# Designing a minibinder for a Rhodospirillaceae mobilization protein

The target was a mobilization protein from a Rhodospirillaceae bacterium, or possibly one domain of it. Its site was a long helical surface mixing hydrophobic and charged side chains.

Target sequence: MDKTKRTSTIKAHVTRDEYDRLRADATRFNFTMSDYVRRIMTEFKIPQSVLNARAIVDLFKVSADLARLGNLFKMALNDEDFQKSYSDTAQVQKLINDIEKTRQCLFNQILDLSEKSKQHLAL

Starting binder, 75 residues: DEEEEEAEELLEALSQMDGEALLDFLGSGELQQRFDRDFRSATNFEDFERVDARYDRIEEAMEKVADEYVEEQNQ

The binder's second, third and fourth helices met the target mainly along S49 to M75 and R103 to K118. All structures and binding effects described here were computed rather than measured. Each mutant was built on the best design so far, called the baseline.

## G27A

G27A in the binder was expected to raise affinity for the target. In helix 2, glycine had only grazed target L111 and S114, and alanine extended that light contact to F107 and I110. The methyl group may have filled a small gap or steadied the helix. The swap was kept.

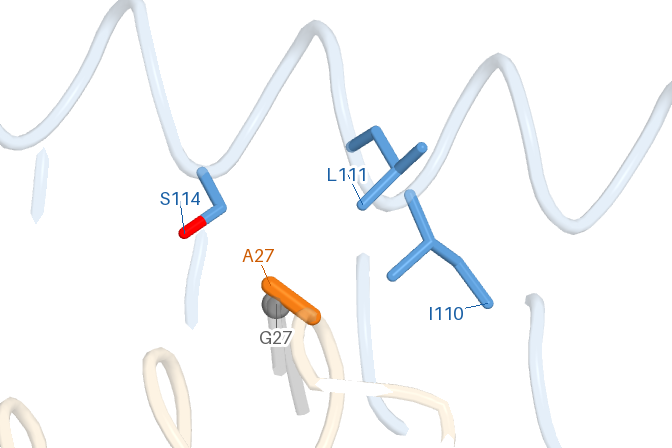
G27A beside target I110, L111 and S114, with the old side chain gray, the new one orange and target residues blue. Here and below, any dashes link polar atoms that lie close in one sampled model; a bond that most other predictions lack is treated as absent in the text.

## F39Y+V70I+N74L

F39Y+V70I+N74L, compared with the baseline, was predicted to enhance affinity. Y39 kept a ring against target R68 and added a hydrogen bond to it. In helix 4, I70 reached target R54 as well as V50, and L74 settled against V50, where asparagine had made no lasting contact. Either the hydrogen bond or the added nonpolar cover could have helped. All three swaps were carried forward.

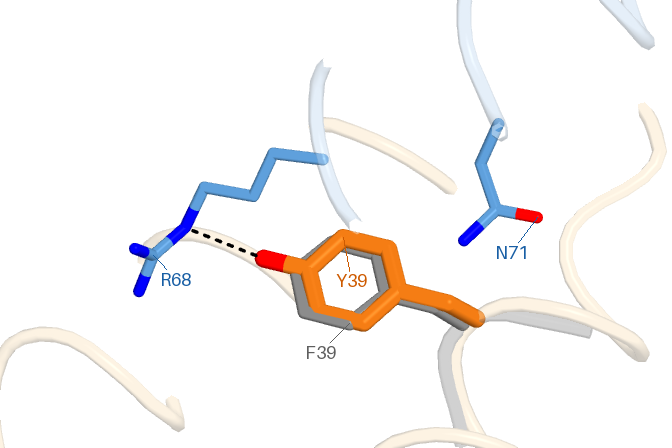
F39Y with target R68 and N71.

## N44L+E63G+I70Y

In the N44L+E63G+I70Y mutant, predicted recognition of the target was far poorer. G63 traded salt bridges with target R54 and K61 for a backbone hydrogen bond to R54, and glycine may also have loosened helix 4. Y70 lay against target I46 and V50 but left R54, while loop residue 44 still only brushed target M75. The baseline stood.

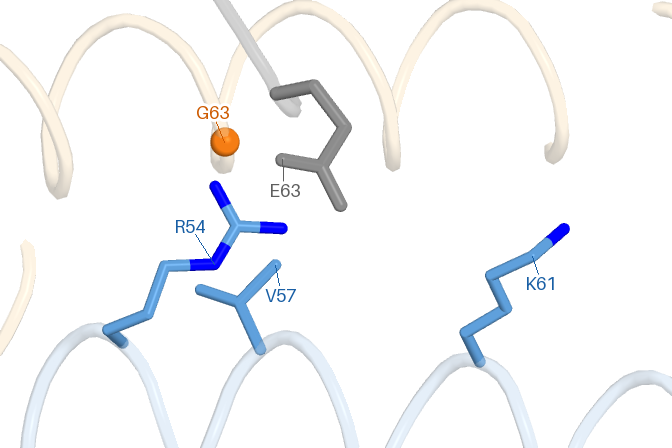
E63G with target R54, V57 and K61.

## L22F+F35L+E59W

L22F+F35L+E59W was expected to lower affinity sharply. W59 gave up a salt bridge with target R68 to lie across F60, K61 and A64. F22 pressed against target V57, while L35 kept target A64 but lost A67 and R68. The new rings may have crowded the interface, though no swap was tested alone. None was kept.

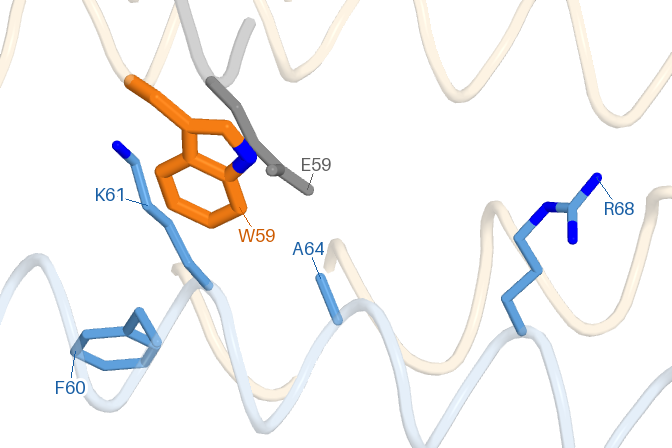
E59W with target F60, K61, A64 and R68.

## L22V

Relative to the baseline, L22V was predicted to reduce affinity. Leucine had only skimmed target V57, and valine made no steady contact. So small a loss explained little; valine's lower helix propensity may have mattered more. Leucine stayed.

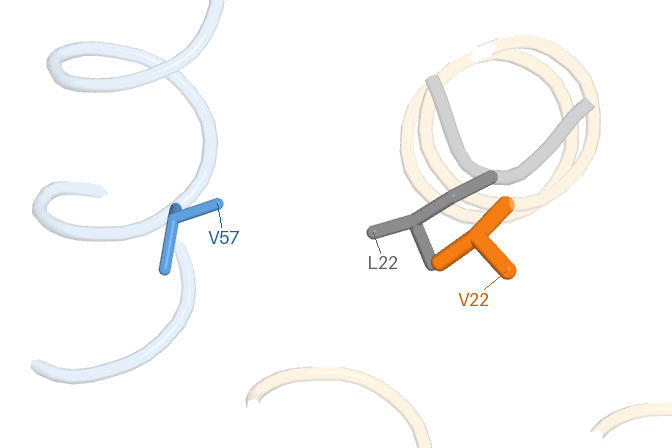
L22V with target V57.

## A66V+Q73L

In the A66V+Q73L mutant, modelled recognition was better. Alanine had scarcely reached target V57, whereas V66 sat against both A53 and V57. L73 gave up glutamine's hydrogen bond to target S49 and rested on S49 and V50. This largely nonpolar stretch appeared to favor fuller hydrophobic cover from helix 4, and both swaps entered the baseline.

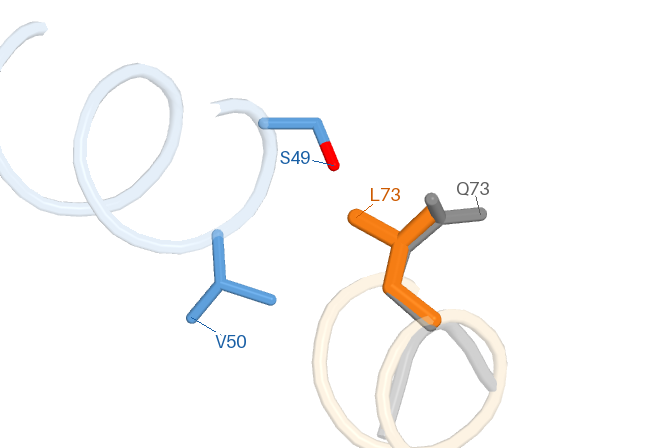
Q73L with target S49 and V50.

## L14I+L26I+E59M

L14I+L26I+E59M was expected to leave affinity about intact. Binder residue 14 remained off the interface, and I26 exchanged target V57 for I110 while keeping I56 and F60. M59 replaced the salt bridge to target R68 with a contact to F60. Gains and losses may have cancelled, and the baseline was unchanged.

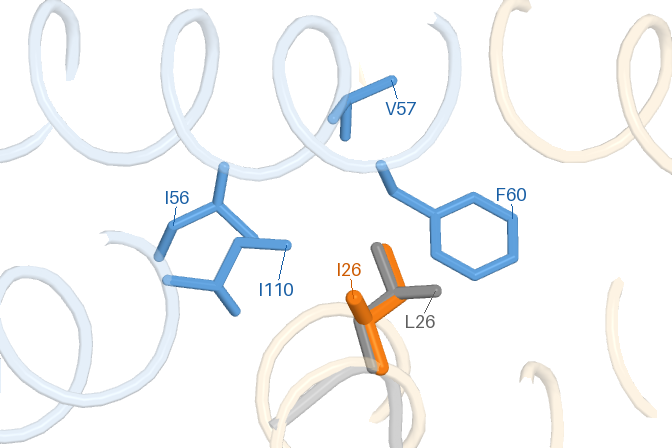
L26I with target I56, V57, F60 and I110.

## Y39M+D52S+E59I+L74W

Against the baseline, Y39M+D52S+E59I+L74W was predicted to reduce affinity greatly. The first three swaps stripped a hydrogen bond and salt bridges from target R68, plausibly leaving its charge poorly compensated. W74 moved from target P47 and V50 to F31, R39, F44 and I46, but that new patch did not rescue the mutant, which was dropped.

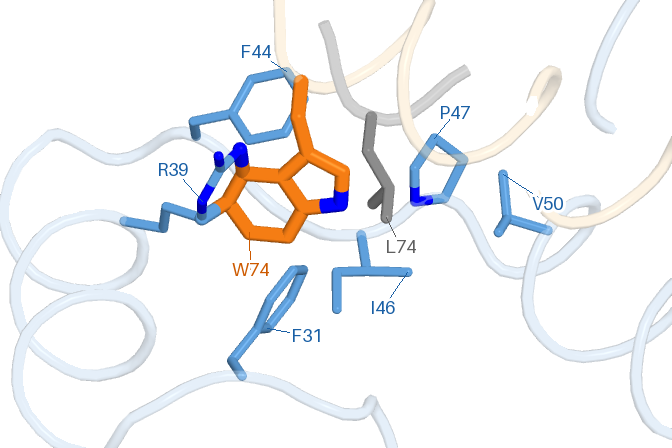
L74W with target F31, R39, F44, I46, P47 and V50.

## L26F+F45R+E63K+L74Y

In the L26F+F45R+E63K+L74Y mutant, computed recognition was much poorer. K63 put a positive charge where glutamate had paired with target R54 and K61, and R45 lost most of phenylalanine's hydrophobic contact with target L72 and M75. Either could have been costly. F26 also lost target F60, while Y74 shifted to target F44 and I46. The baseline stood.

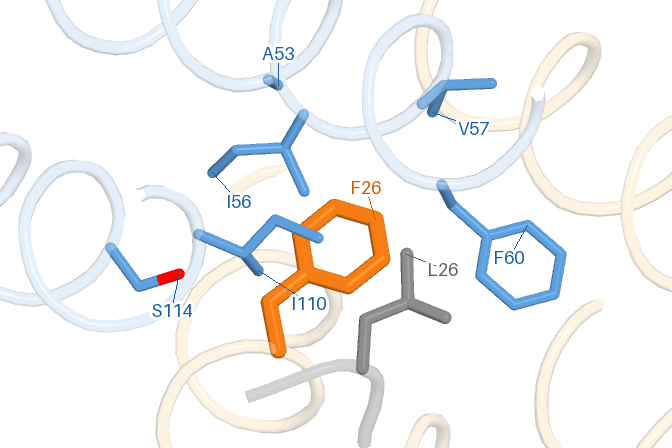
L26F with target I56, V57, F60 and I110.

## D36N+E63K+V66I+L73N

D36N+E63K+V66I+L73N was expected to lower affinity substantially. N36 reduced the salt bridge with target R103 to a hydrogen bond, and K63 again broke those with target R54 and K61. I66 added contact with target R54, but N73 came away from target S49 and V50. The whole binder shifted, making the cause hard to assign, and the swaps were discarded.

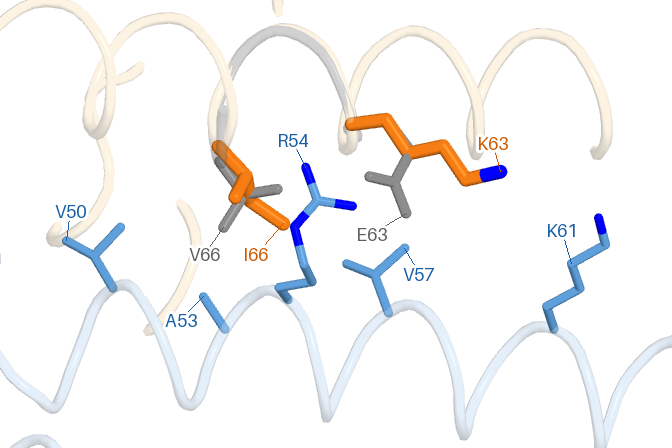
V66I and E63K near target A53, R54, V57 and K61, with the old binder laid onto the new pose.

## F48Q

F48Q, compared with the baseline, was predicted to weaken binding greatly. In helix 4, phenylalanine had covered target R68, L72 and M75. Glutamine kept L72 and formed hydrogen bonds to target N71 and the R68 backbone, but lost M75. Those bonds apparently could not replace a broad aromatic surface, so F48 stayed.

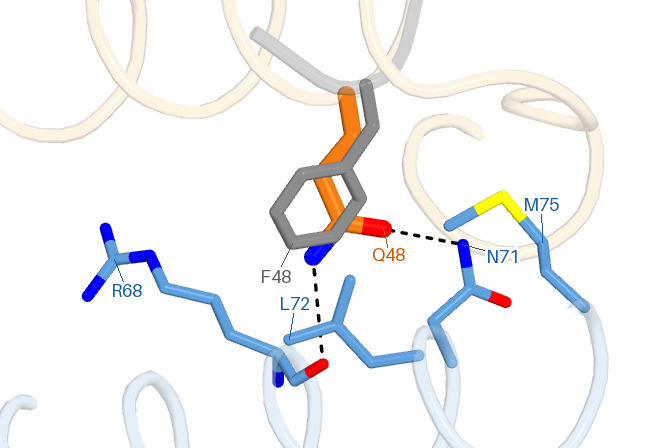
F48Q with target R68, N71, L72 and M75.

## D52S

In the D52S mutant, predicted recognition was essentially intact. Serine lost this helix 4 position's salt bridge with target R68 and only grazed the arginine. Binder Y39, D56 and E59 still engaged it, which may have made one acid dispensable. The baseline retained D52.

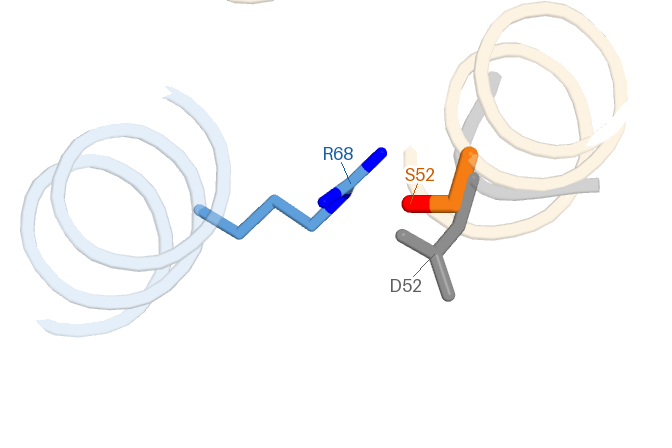
D52S with target R68.

## A27Y+Y39W+E59Q

A27Y+Y39W+E59Q was expected to lower affinity sharply. Y27 pressed on target S114 and E115 in place of alanine's light contacts, and the binder shifted. W39 and Q59 respectively lost the hydrogen bond and salt bridge to target R68, meeting other residues on that helix instead. Both crowding and lost polar contacts were plausible causes. Nothing was carried forward.

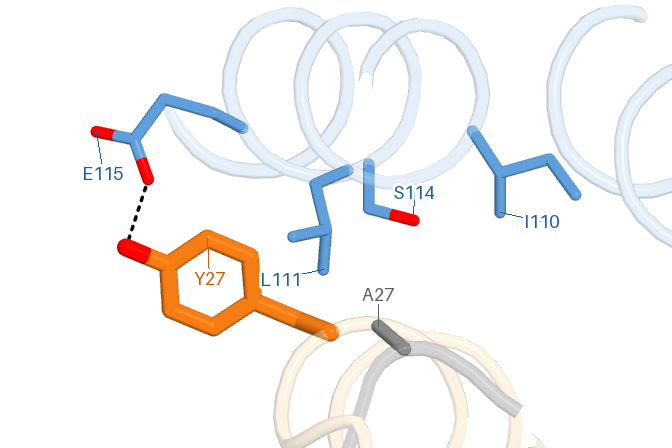
A27Y with target I110, L111, S114 and E115.

## L22Y

Relative to the baseline, L22Y was predicted to reduce affinity greatly. The mutant could not be placed reliably on the target, so there were no new contacts to interpret. Leucine had only brushed target V57, and a bulky, more polar ring may have disturbed the binder's own packing. L22 was retained.

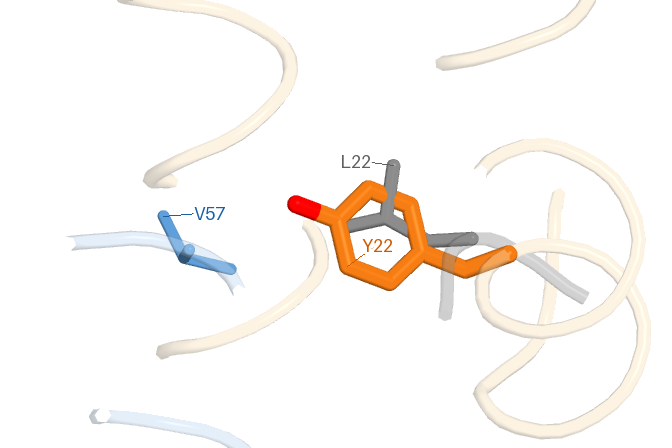
L22Y near target V57, with the mutant laid onto the earlier design's pose.

## L73N

In the L73N mutant, modelled recognition was poorer. Asparagine still met target V50 but no longer S49, and new contacts from binder Y69 and L74 did not compensate. A short polar side chain probably covered this surface less well, and leucine stayed.

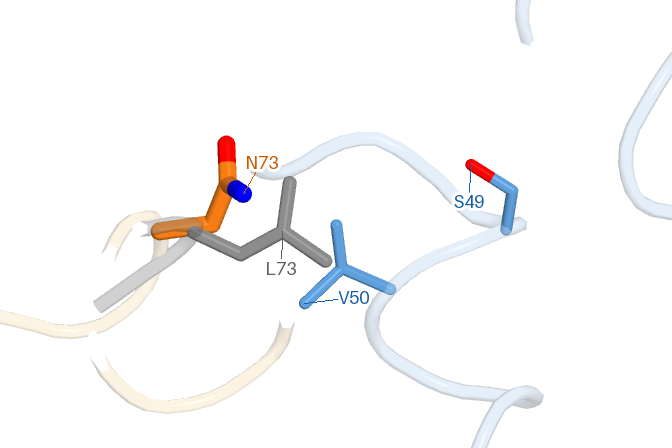
L73N with target S49 and V50.

## L26I+Q32E+R34Q+F35L

L26I+Q32E+R34Q+F35L was expected to raise affinity. I26 added target I110 while keeping I56, V57 and F60. In helix 3, E32 turned glutamine's glancing contacts into a hydrogen bond with target S63 and a salt bridge with R103. Binder residue 34 stayed off the interface, and L35 kept only target A64. The contacts pointed to I26 and E32, although neither was isolated. All four swaps joined the baseline.

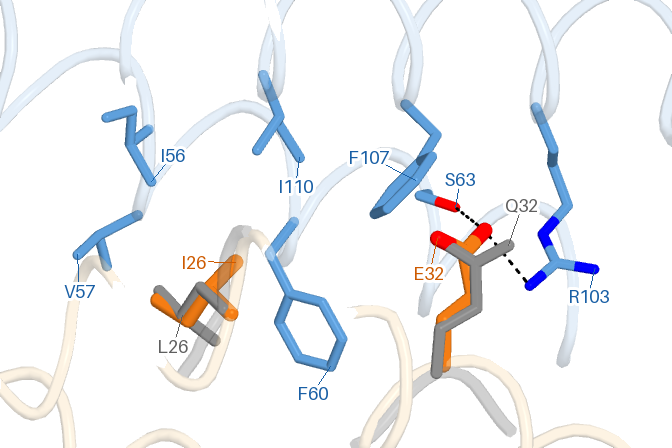
L26I and Q32E with target I56, V57, F60, S63, R103 and I110.

## A27Y

A27Y alone, compared with the new baseline, was predicted to reduce affinity greatly. Tyrosine lay against target I56, I110 and S114, making firmer contact than alanine had. However, salt bridges from binder D24 to target K118 and from binder D56 to target R68 disappeared, suggesting that the ring disturbed the wider fit. Alanine stayed.

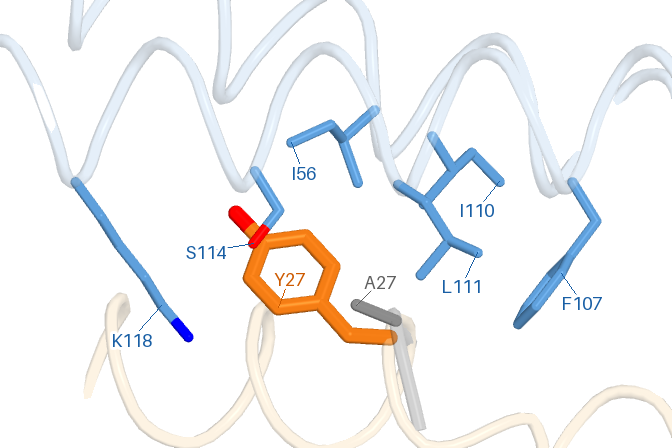
A27Y with target I56, I110, S114 and K118.

## Y39L+F48Y+Y69L+L73R

In the Y39L+F48Y+Y69L+L73R mutant, computed recognition was about the same. L39 lost the hydrogen bond to target R68 but gained A67, and binder L69 loosened contact with target A53. Y48 kept a ring over target L72 and M75, R73 still lay along target S49 and V50, and each added a hydrogen bond to the target backbone. Largely preserved packing may have explained the tolerance. The baseline stood.

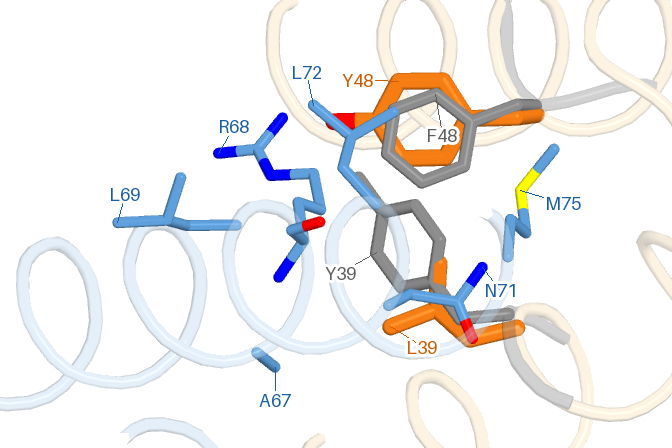
F48Y and Y39L with target A67, R68, N71, L72 and M75.

## I26Q+D36E+Y69V

I26Q+D36E+Y69V was expected to lower affinity substantially. Q26 kept target I56 but lost V57, F60 and I110. E36 preserved the salt bridge with target R103, while V69 moved from target A53 to V50. A polar amide in a hydrophobic cluster seemed the likeliest cause, though it was not tested alone. The mutant was dropped.

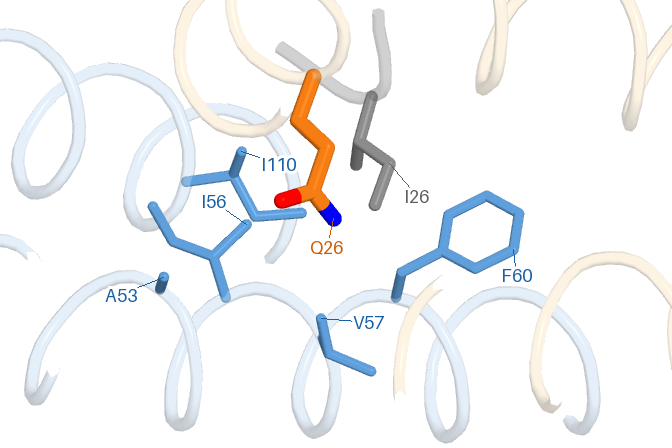
I26Q with target A53, I56, V57, F60 and I110.

## The best design and what the predictions favored

The best design was G27A+F39Y+V70I+N74L+A66V+Q73L+L26I+Q32E+R34Q+F35L. It was predicted to bind far better than the start, with a confidently modelled interface.

Final sequence: DEEEEEAEELLEALSQMDGEALLDFIASGELEQQLDRDYRSATNFEDFERVDARYDRIEEAMEKVVDEYIEELLQ

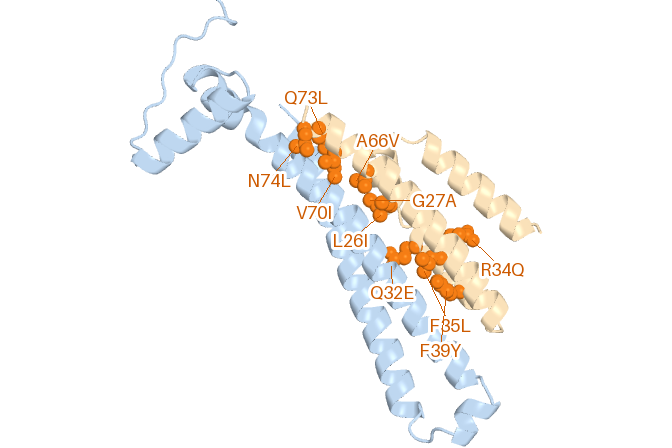
The final complex, with the target pale blue, the binder pale orange and side chains that differ from the start as orange spheres.

The predictions favored aliphatic side chains over two target patches. Binder L23, I26, L31 and M62 covered the cluster around target I56, F60 and I110, while binder V66, I70, L73 and L74 followed the target from S49 to V57. A third patch, target L72 and M75, suited aromatic rings at binder 45 and 48, with the clearer evidence at 48. Binder position 27 did best with alanine, and 22 with leucine despite its minimal contact.

Around these patches, the favored design matched target bases with binder acids: K118 with D24, R103 with E32 and D36, R54 with E63 and D67, and K61 with E63. Target R68 was met by binder Y39, D52 and D56, although the acid at 52 appeared dispensable when removed alone.

The predictions argued against tyrosine at binder 27, valine or tyrosine at 22, glutamine at 48 and asparagine at 73. Less directly, the combined swaps argued against making 26 polar, removing the acid at 63, or taking several polar partners from target R68 at once.